# Shaping a nanobody against the toxin RelE

The surface this nanobody covers on RelE, a bacterial addiction module toxin, consists mainly of a helix and a neighbouring strand. The helix presents acidic side chains at one end, followed by hydrophobic ones flanked by arginines, and the strand carries a tryptophan.

Target sequence: MRIVETPVFSRRVAELLSDDEYRVLQLRLLHSPETGRVIVRTGGARKVRWALPRTGKSRGVRVIYYYAAADGVIYMLAAYAKTEQRDLTSSQKNALRMIIAGFVGLTGLASRLDTVSRANLHA

Starting nanobody: QLQLVESGGGLVQAGGSLRLSCTASGSYDGIGWFRQGPGKEREFVAYIFSDSDDTYYADSVKGRFTISRDNAKNTLYLQMNSLKSEDTAVYYCAATPPGYASSLVWGKGTRVTVSS

A model of the two together, with the target as the first chain:
Amino acid sequence: MRIVETPVFSRRVAELLSDDEYRVLQLRLLHSPETGRVIVRTGGARKVRWALPRTGKSRGVRVIYYYAAADGVIYMLAAYAKTEQRDLTSSQKNALRMIIAGFVGLTGLASRLDTVSRANLHA
Amino acid sequence: QLQLVESGGGLVQAGGSLRLSCTASGSYDGIGWFRQGPGKEREFVAYIFSDSDDTYYADSVKGRFTISRDNAKNTLYLQMNSLKSEDTAVYYCAATPPGYASSLVWGKGTRVTVSS
């Protein structure tokens, strides 16, 4: 099973998690790829939460990903702090749905690769 | 509050073996080993989740190191065989407390030195 990151995700995770914390996240998702709750109206994007062990309950990180079970791939799509955003907007959900449609092969392999390289979620 | 205490570090000849221990004071979601060699960034070594027997290893230690637990003693072990000079590092036990997906609590570390 492989993990593939969008450029937006790669930048954000480096700001939000230490390398060691991100490694444990990767291990959790490889072990239990369905651990995140499915986000309605996204075509199967999942959200998983972390609470940082610091003081204050407002400190947490959200990671958005898609598990392509048939391909054995986990696509890491977005990461953000709880203090930046509580829920995805309808526009963000639509963007995820379009990206994920490319992964499931509705538009073919070449179109799917083009979709991943061009259609990043904005922070 | 979850606390982790490592032991078992020391000086060992290349090709030798050493067993590290980590005793946890409470529950965890996952627990494992990381290491930091001289002048290097800290790196993942091995990990196990509390709800599974599945184990995860860095490529550099696969086949040489074995992670295991004694749940009755709440103790994690790292059996290190066929040690190489590049295995010289401070070895840290680290665990994710229950309810946290990626946050880590760290032990103080135990030093392993592999001499040629």

Nothing here has been assayed: every structure and every effect on binding is a model's prediction. Residues are numbered sequentially along each chain, not by an antibody scheme.

At the outset, binder Phe44, Tyr47, Phe49 and Tyr56 gather around target Leu27, while binder residues 100 to 104, in the CDR3 loop, span the strand and helix. Each candidate is compared with the reference, the best design so far, and its mutations carry forward only if it ranks higher.

## Leu104Thr

Does Leu104Thr increase binding, decrease it or leave it unchanged? Predicted binding decreases. Binder Leu104 rests against Asp20, Glu21 and Val24 of the target helix, and with threonine the model finds no reliable pose. The shorter, more polar side chain probably covers this patch less well.

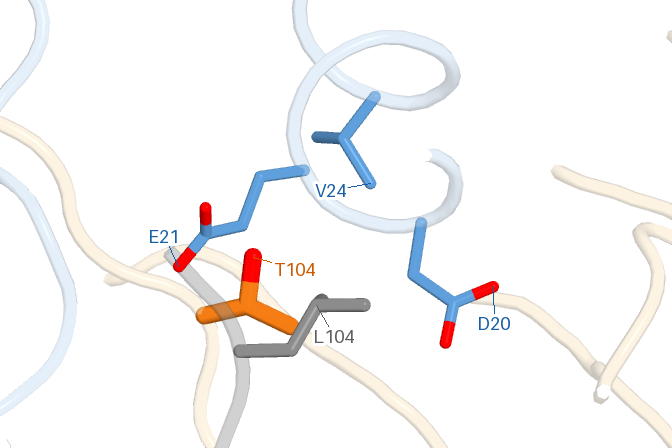
Leu104Thr beside target Asp20, Glu21 and Val24, with the old side chain gray, the new one orange and target residues blue. Each close-up shows one of several predicted models, with close polar atoms joined by dashes; some don't hold up in repeat predictions, and the text doesn't count them.

## Phe49Leu

Is Phe49Leu an upgrade? No, it is predicted to be a large downgrade. Binder Phe49 lies against target Leu27, Arg28 and His31, whereas the leucine candidate cannot be placed with confidence. Leucine is also hydrophobic, so the ring's broad, flat shape seems to matter.

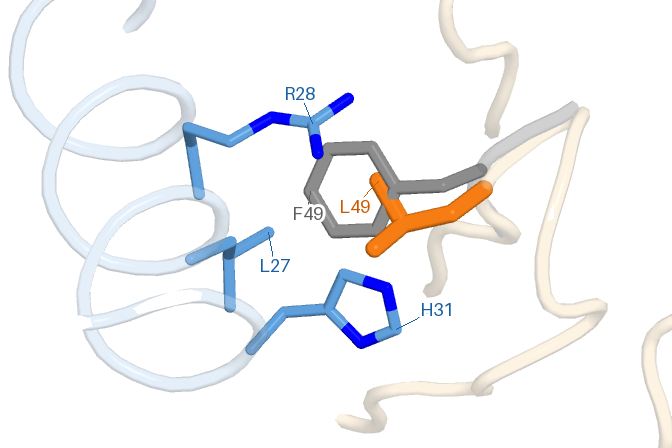
Phe49Leu laid onto the reference pose, with target Leu27, Arg28 and His31.

## Ser103Ala + Leu104Gly

Which binds more tightly, Ser103Ala + Leu104Gly or the reference? The model favors the reference. Alanine lacks the hydroxyl that binder Ser103 offers the backbone of target Ala51, and glycine removes leucine's cover over the helix. No dependable pose emerges, and either loss could be responsible.

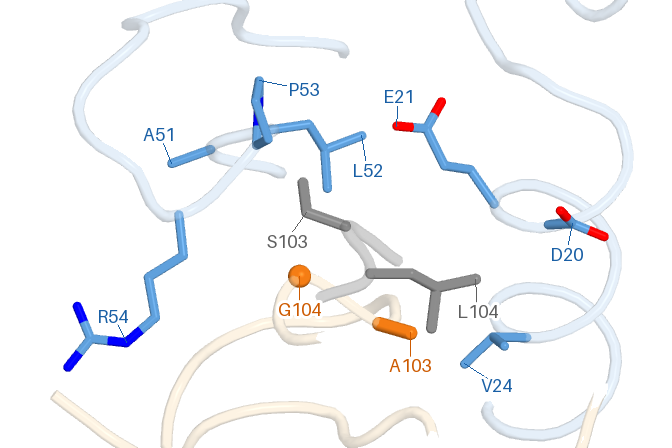
Ser103Ala + Leu104Gly near target Asp20, Glu21, Val24, Ala51 and Pro53.

## Ser103Thr

Does Ser103Thr make the association less stable? No, computed stability is about the same. Threonine keeps a hydroxyl and the hydrogen bond to the target's Ala51 backbone, while its packing moves from target Pro53 to Leu52. With no clear gain, serine stays.

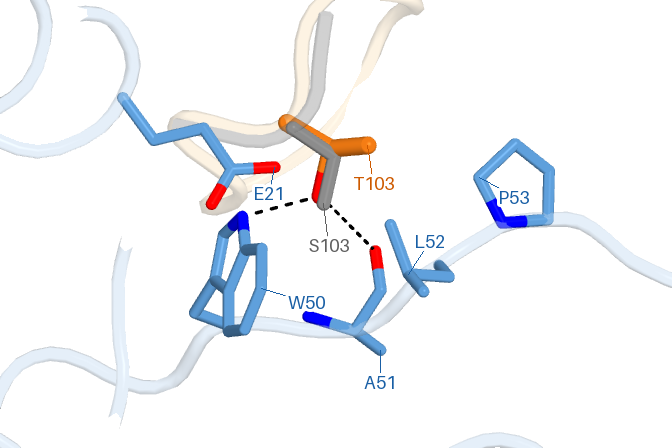
Ser103Thr beside target Ala51, Leu52 and Pro53.

## Tyr47Lys + Ser102Arg

Does Tyr47Lys + Ser102Arg bind less well than the reference? Yes, far less well in the prediction. Binder Tyr47 covers target Val24 and Leu27, and binder Ser102 sits against target Glu21, Leu25 and Trp50, hydrogen-bonding to the last. Long, charged side chains may suit these largely nonpolar sites poorly, but the pose is uncertain and the mutations cannot be judged separately.

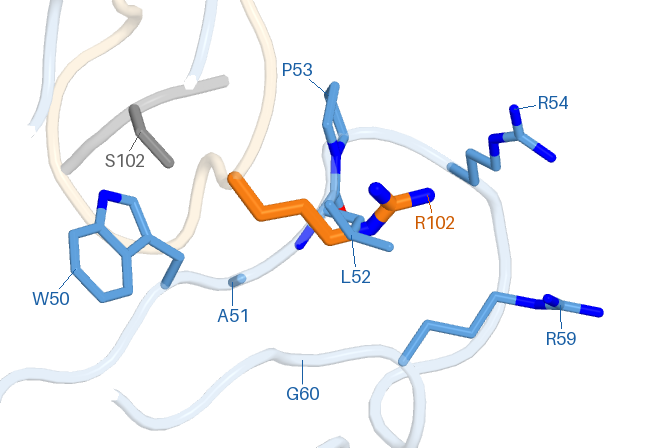
Ser102Arg laid onto the reference pose, near target Trp50, Ala51, Leu52 and Pro53.

## Leu104Lys

What does Leu104Lys do to binding? Predicted binding falls sharply. Target Asp20 and Glu21 might seem good partners for lysine, yet no convincing complex forms. Leucine's nonpolar fit against them and target Val24 apparently matters more than an opposite charge.

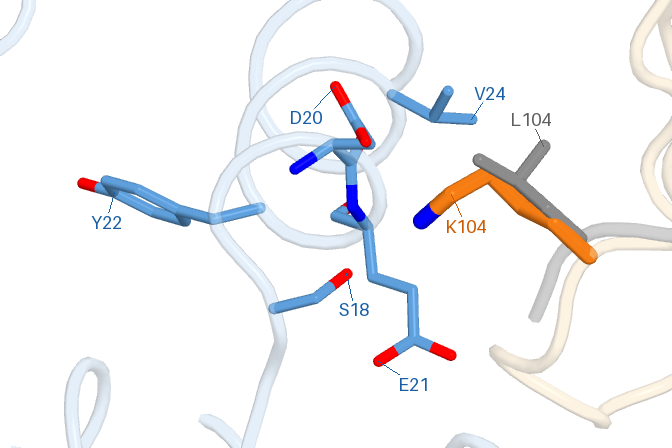
Leu104Lys laid onto the reference pose, near target Asp20, Glu21 and Val24.

## Thr96Trp

Is Thr96Trp an improvement? No, the model ranks it far lower. Binder Thr96, near the base of CDR3, only grazes target Val24, and the tryptophan candidate has no trustworthy pose. A light contact need not mean spare room, and the bulky ring may crowd the interface or distort the loop.

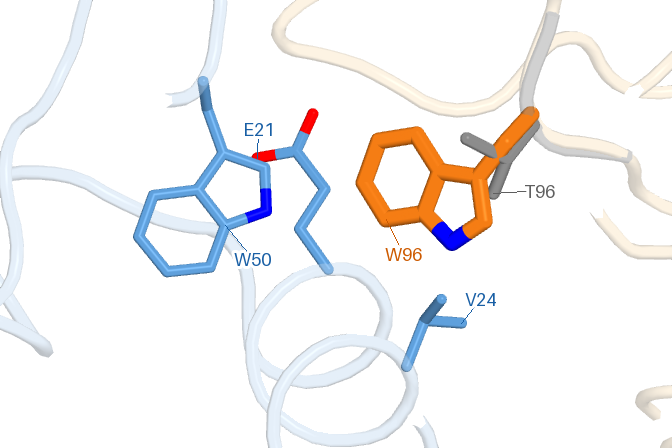
Thr96Trp laid onto the reference pose, with target Glu21, Val24 and Trp50.

## Ser103Thr + Leu104Phe

Which holds the target more tightly, Ser103Thr + Leu104Phe or the reference? The reference does, by a wide predicted margin. The candidate's placement is unresolved. Since Ser103Thr alone is neutral, suspicion falls on phenylalanine, perhaps too large and rigid for leucine's place on the helix.

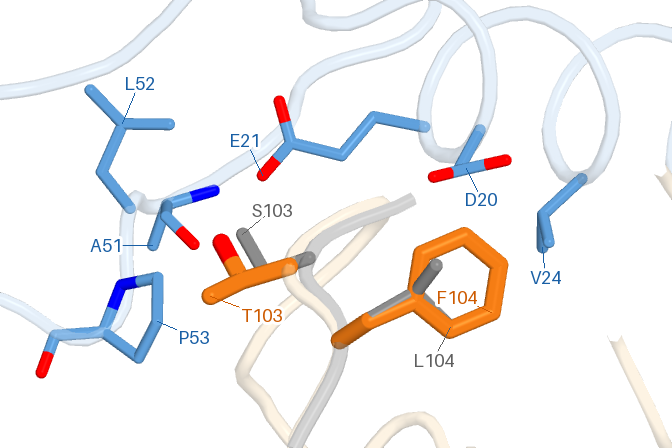
Ser103Thr + Leu104Phe laid onto the reference pose, near target Asp20, Glu21, Val24 and Ala51.

## Ser102Ile

Does Ser102Ile destabilize the association? No, the modelled complex becomes more stable. Isoleucine keeps serine's contacts with target Leu25 and Trp50, leaves Glu21, and reaches Leu17, Val24 and Leu52. The hydrogen bond to target Trp50 disappears, as does the one from binder Ser103 to target Ala51, so hydrophobic burial appears to outweigh both. This candidate becomes the reference.

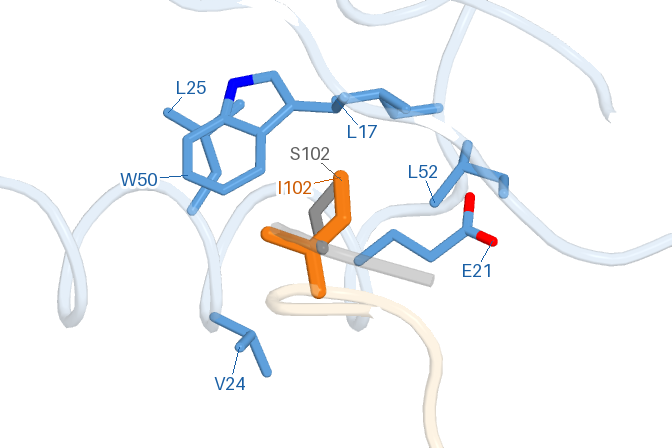
Ser102Ile among target Leu17, Glu21, Val24, Leu25, Trp50 and Leu52.

## Ile102Arg

Does Ile102Arg bind less well than this reference? Yes, it is expected to bind more weakly. Arginine gives up isoleucine's hydrophobic cluster and merely brushes target Trp50 and Ala51, plausibly because its charge is costly to bury.

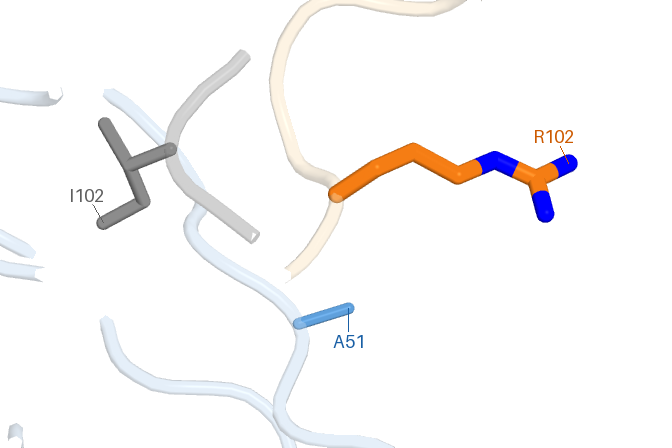
Ile102Arg near target Ala51, with the old binder laid onto the new pose.

## Ile102Thr

Does binding rise, fall or hold with Ile102Thr? It falls steeply in the model. The pose shifts, and threonine touches and hydrogen-bonds to target Trp50 but loses the rest of the cluster. It branches like isoleucine, but probably offers too little nonpolar surface.

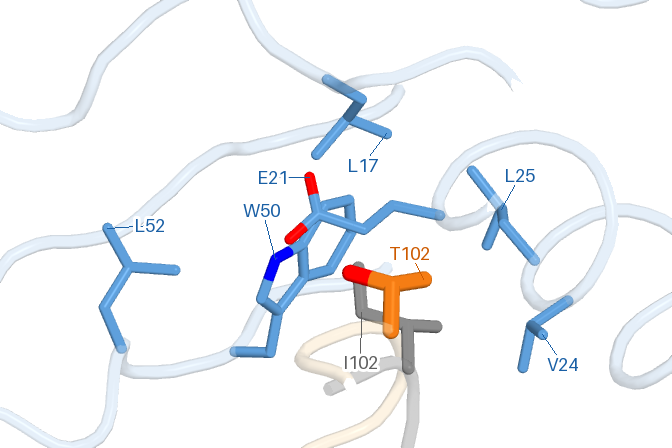
Ile102Thr among target Leu17, Val24, Leu25, Trp50 and Leu52.

## Ala101Lys + Ile102Leu

Is Ala101Lys + Ile102Leu an upgrade? Yes, a predicted upgrade, and both mutations carry forward. In a shifted pose, binder Leu102 trades most of isoleucine's cluster for a seat against target Val48 and Trp50. Its backbone hydrogen-bonds to the backbones of target Arg49 and Ala51, much as neighbouring strands pair.

Binder Lys101 leans on target Arg49, where alanine only skimmed target Arg28. Elsewhere, binder Phe34 gains target Val24, binder Leu104 gains target Glu21, and binder Tyr56 loses its packing against target His31. The backbone pairing is an attractive explanation, but this comparison credits neither mutation alone.

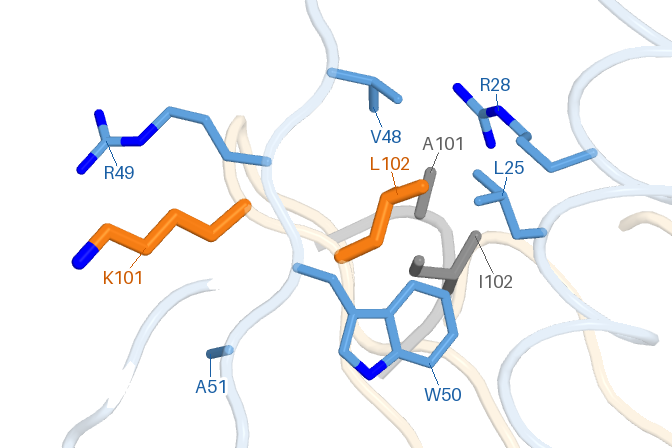
Ala101Lys + Ile102Leu near target Arg28, Val48, Arg49, Trp50 and Ala51, with the old binder laid onto the new pose.

## Tyr100Pro

Which binds more tightly, Tyr100Pro or the reference? The candidate is predicted to, and it becomes the reference. Both tyrosine and proline scarcely reach target Arg49, so direct contact does not explain the gain. Proline may instead restrain the loop in a useful shape. Binder Asp54 gains a hydrogen bond to target His31 and binder Leu102 meets target Arg28, although binder Lys101 approaches the like charge of target Arg62.

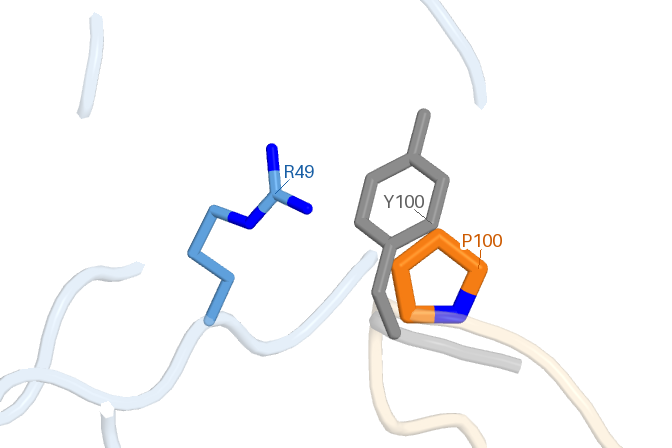
Tyr100Pro beside target Arg49.

## Phe49Tyr + Lys101Ser

Does Phe49Tyr + Lys101Ser make the association less stable? Yes, computed stability drops. Binder Tyr49 hydrogen-bonds to the backbone of target Leu27 and Arg28 but stops packing against Arg28, and binder Tyr47 loses target Val24. Binder Ser101 exchanges lysine's contacts with target Arg49 and Ala51 for a backbone hydrogen bond with Arg28.

Binder Asp29 also gains a salt bridge to target Arg28, and binder Leu102 reaches target Leu25. The new contacts apparently fail to repay the disturbed packing.

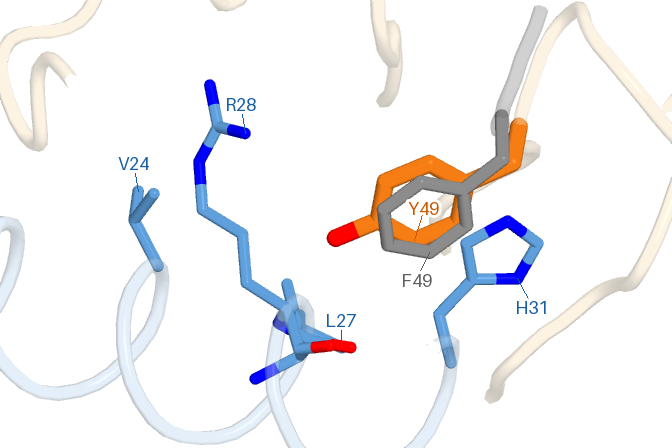
Phe49Tyr beside target Val24, Leu27, Arg28 and His31.

## Phe49Tyr

Does Phe49Tyr alone bind less well than the reference? Yes, predicted binding is far weaker. Phenylalanine's fit against target Leu27, Arg28 and His31 gives way to an uncertain pose, suggesting that even an added hydroxyl is hard to accommodate. The contacts leave unclear why the loss is milder alongside Lys101Ser.

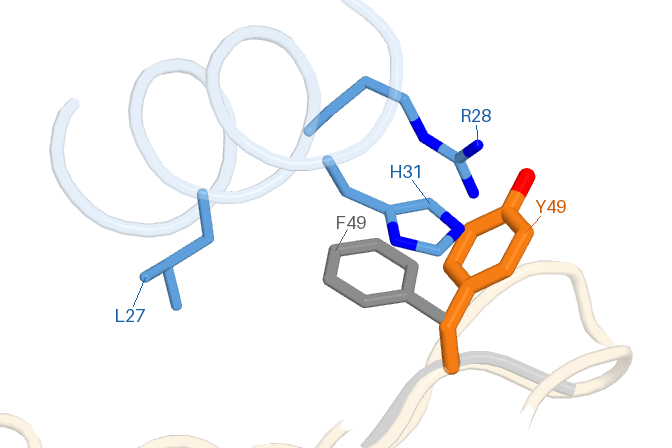
Phe49Tyr laid onto the reference pose, with target Leu27, Arg28 and His31.

## Lys101Ser

How does Lys101Ser alone affect binding? Predicted binding is essentially unchanged, so lysine stays. Serine still touches target Arg49, loses Ala51, and removes a positive charge near target Arg49, Arg62 and Lys82. Reduced repulsion may offset reduced packing. This tolerance hints that Leu102 matters more than Lys101 in the binder's loop.

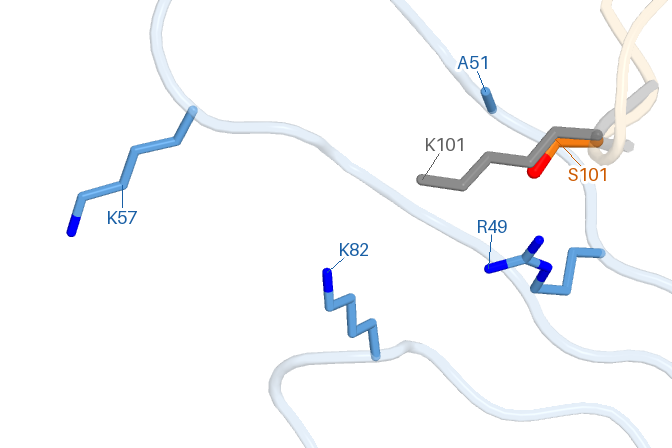
Lys101Ser near target Arg49, Ala51, Lys57 and Lys82.

## Asp54Asn + Leu102Ile

Is Asp54Asn + Leu102Ile a step up? No, it is a large predicted step down. Binder Asp54 touches and hydrogen-bonds to target His31, whereas neutral asparagine makes no lasting target contact. Isoleucine keeps the backbone pairing and the contacts with target Val48 and Trp50, but loses Arg28.

Binder Leu104 also loses target Asp20. A salt bridge from binder Asp29 to target Arg28 and a hydrogen bond from binder Tyr56 to target His31 appear without rescuing the candidate. Either mutation, or both, could be responsible.

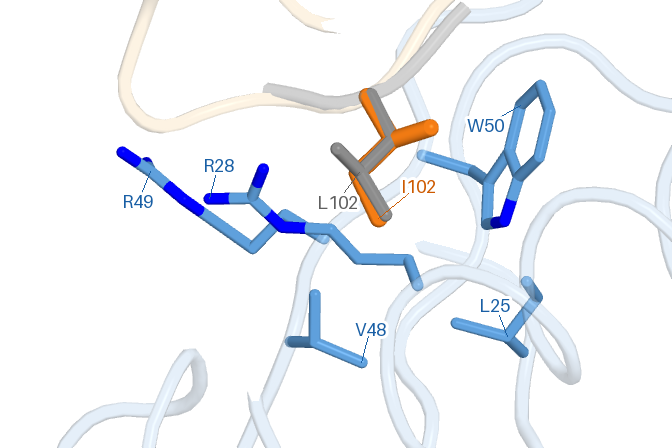
Leu102Ile near target Leu25, Arg28, Val48, Arg49 and Trp50.

## What RelE wants from a binder

The best design carries Tyr100Pro + Ala101Lys + Ser102Leu. It ranks far above the start, and its interface is predicted with confidence.

Final nanobody: QLQLVESGGGLVQAGGSLRLSCTASGSYDGIGWFRQGPGKEREFVAYIFSDSDDTYYADSVKGRFTISRDNAKNTLYLQMNSLKSEDTAVYYCAATPPGPKLSLVWGKGTRVTVSS

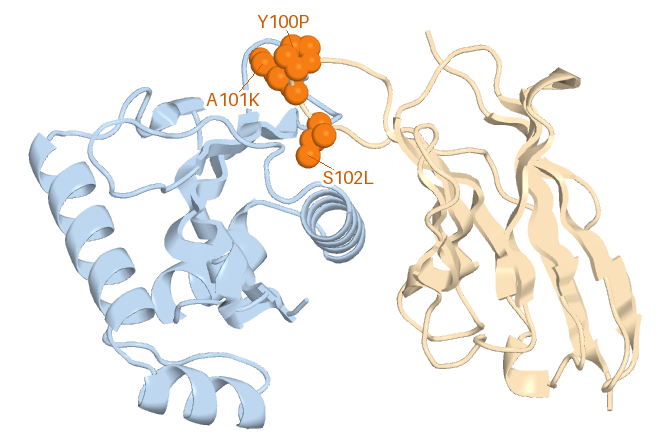
The final complex, with the target pale blue, the binder pale orange and side chains that differ from the start as orange spheres.

Along the helix, the predictions favor aromatic cover around target Leu27, with phenylalanine preferred to leucine or tyrosine at binder position 49. They also favor leucine at binder position 104, over target Asp20, Glu21 and Val24. Binder Arg42 forms a salt bridge with target Asp20, and binder Asp51 and Asp54 hydrogen-bond to target His31, though no candidate isolates these polar contacts.

Toward the strand, they favor a sizeable aliphatic side chain at binder position 102, against target Trp50. In the best design this is leucine, with its backbone paired to the strand. Proline is preferred to tyrosine at binder position 100, while 101 accepts lysine or serine and, in the starting pose, 103 accepts serine or threonine.

The predictions argue against polar or charged side chains at binder positions 102 and 104, against bulky rings at 96 and probably 104, and against giving up close hydrophobic packing for a side-chain hydrogen bond.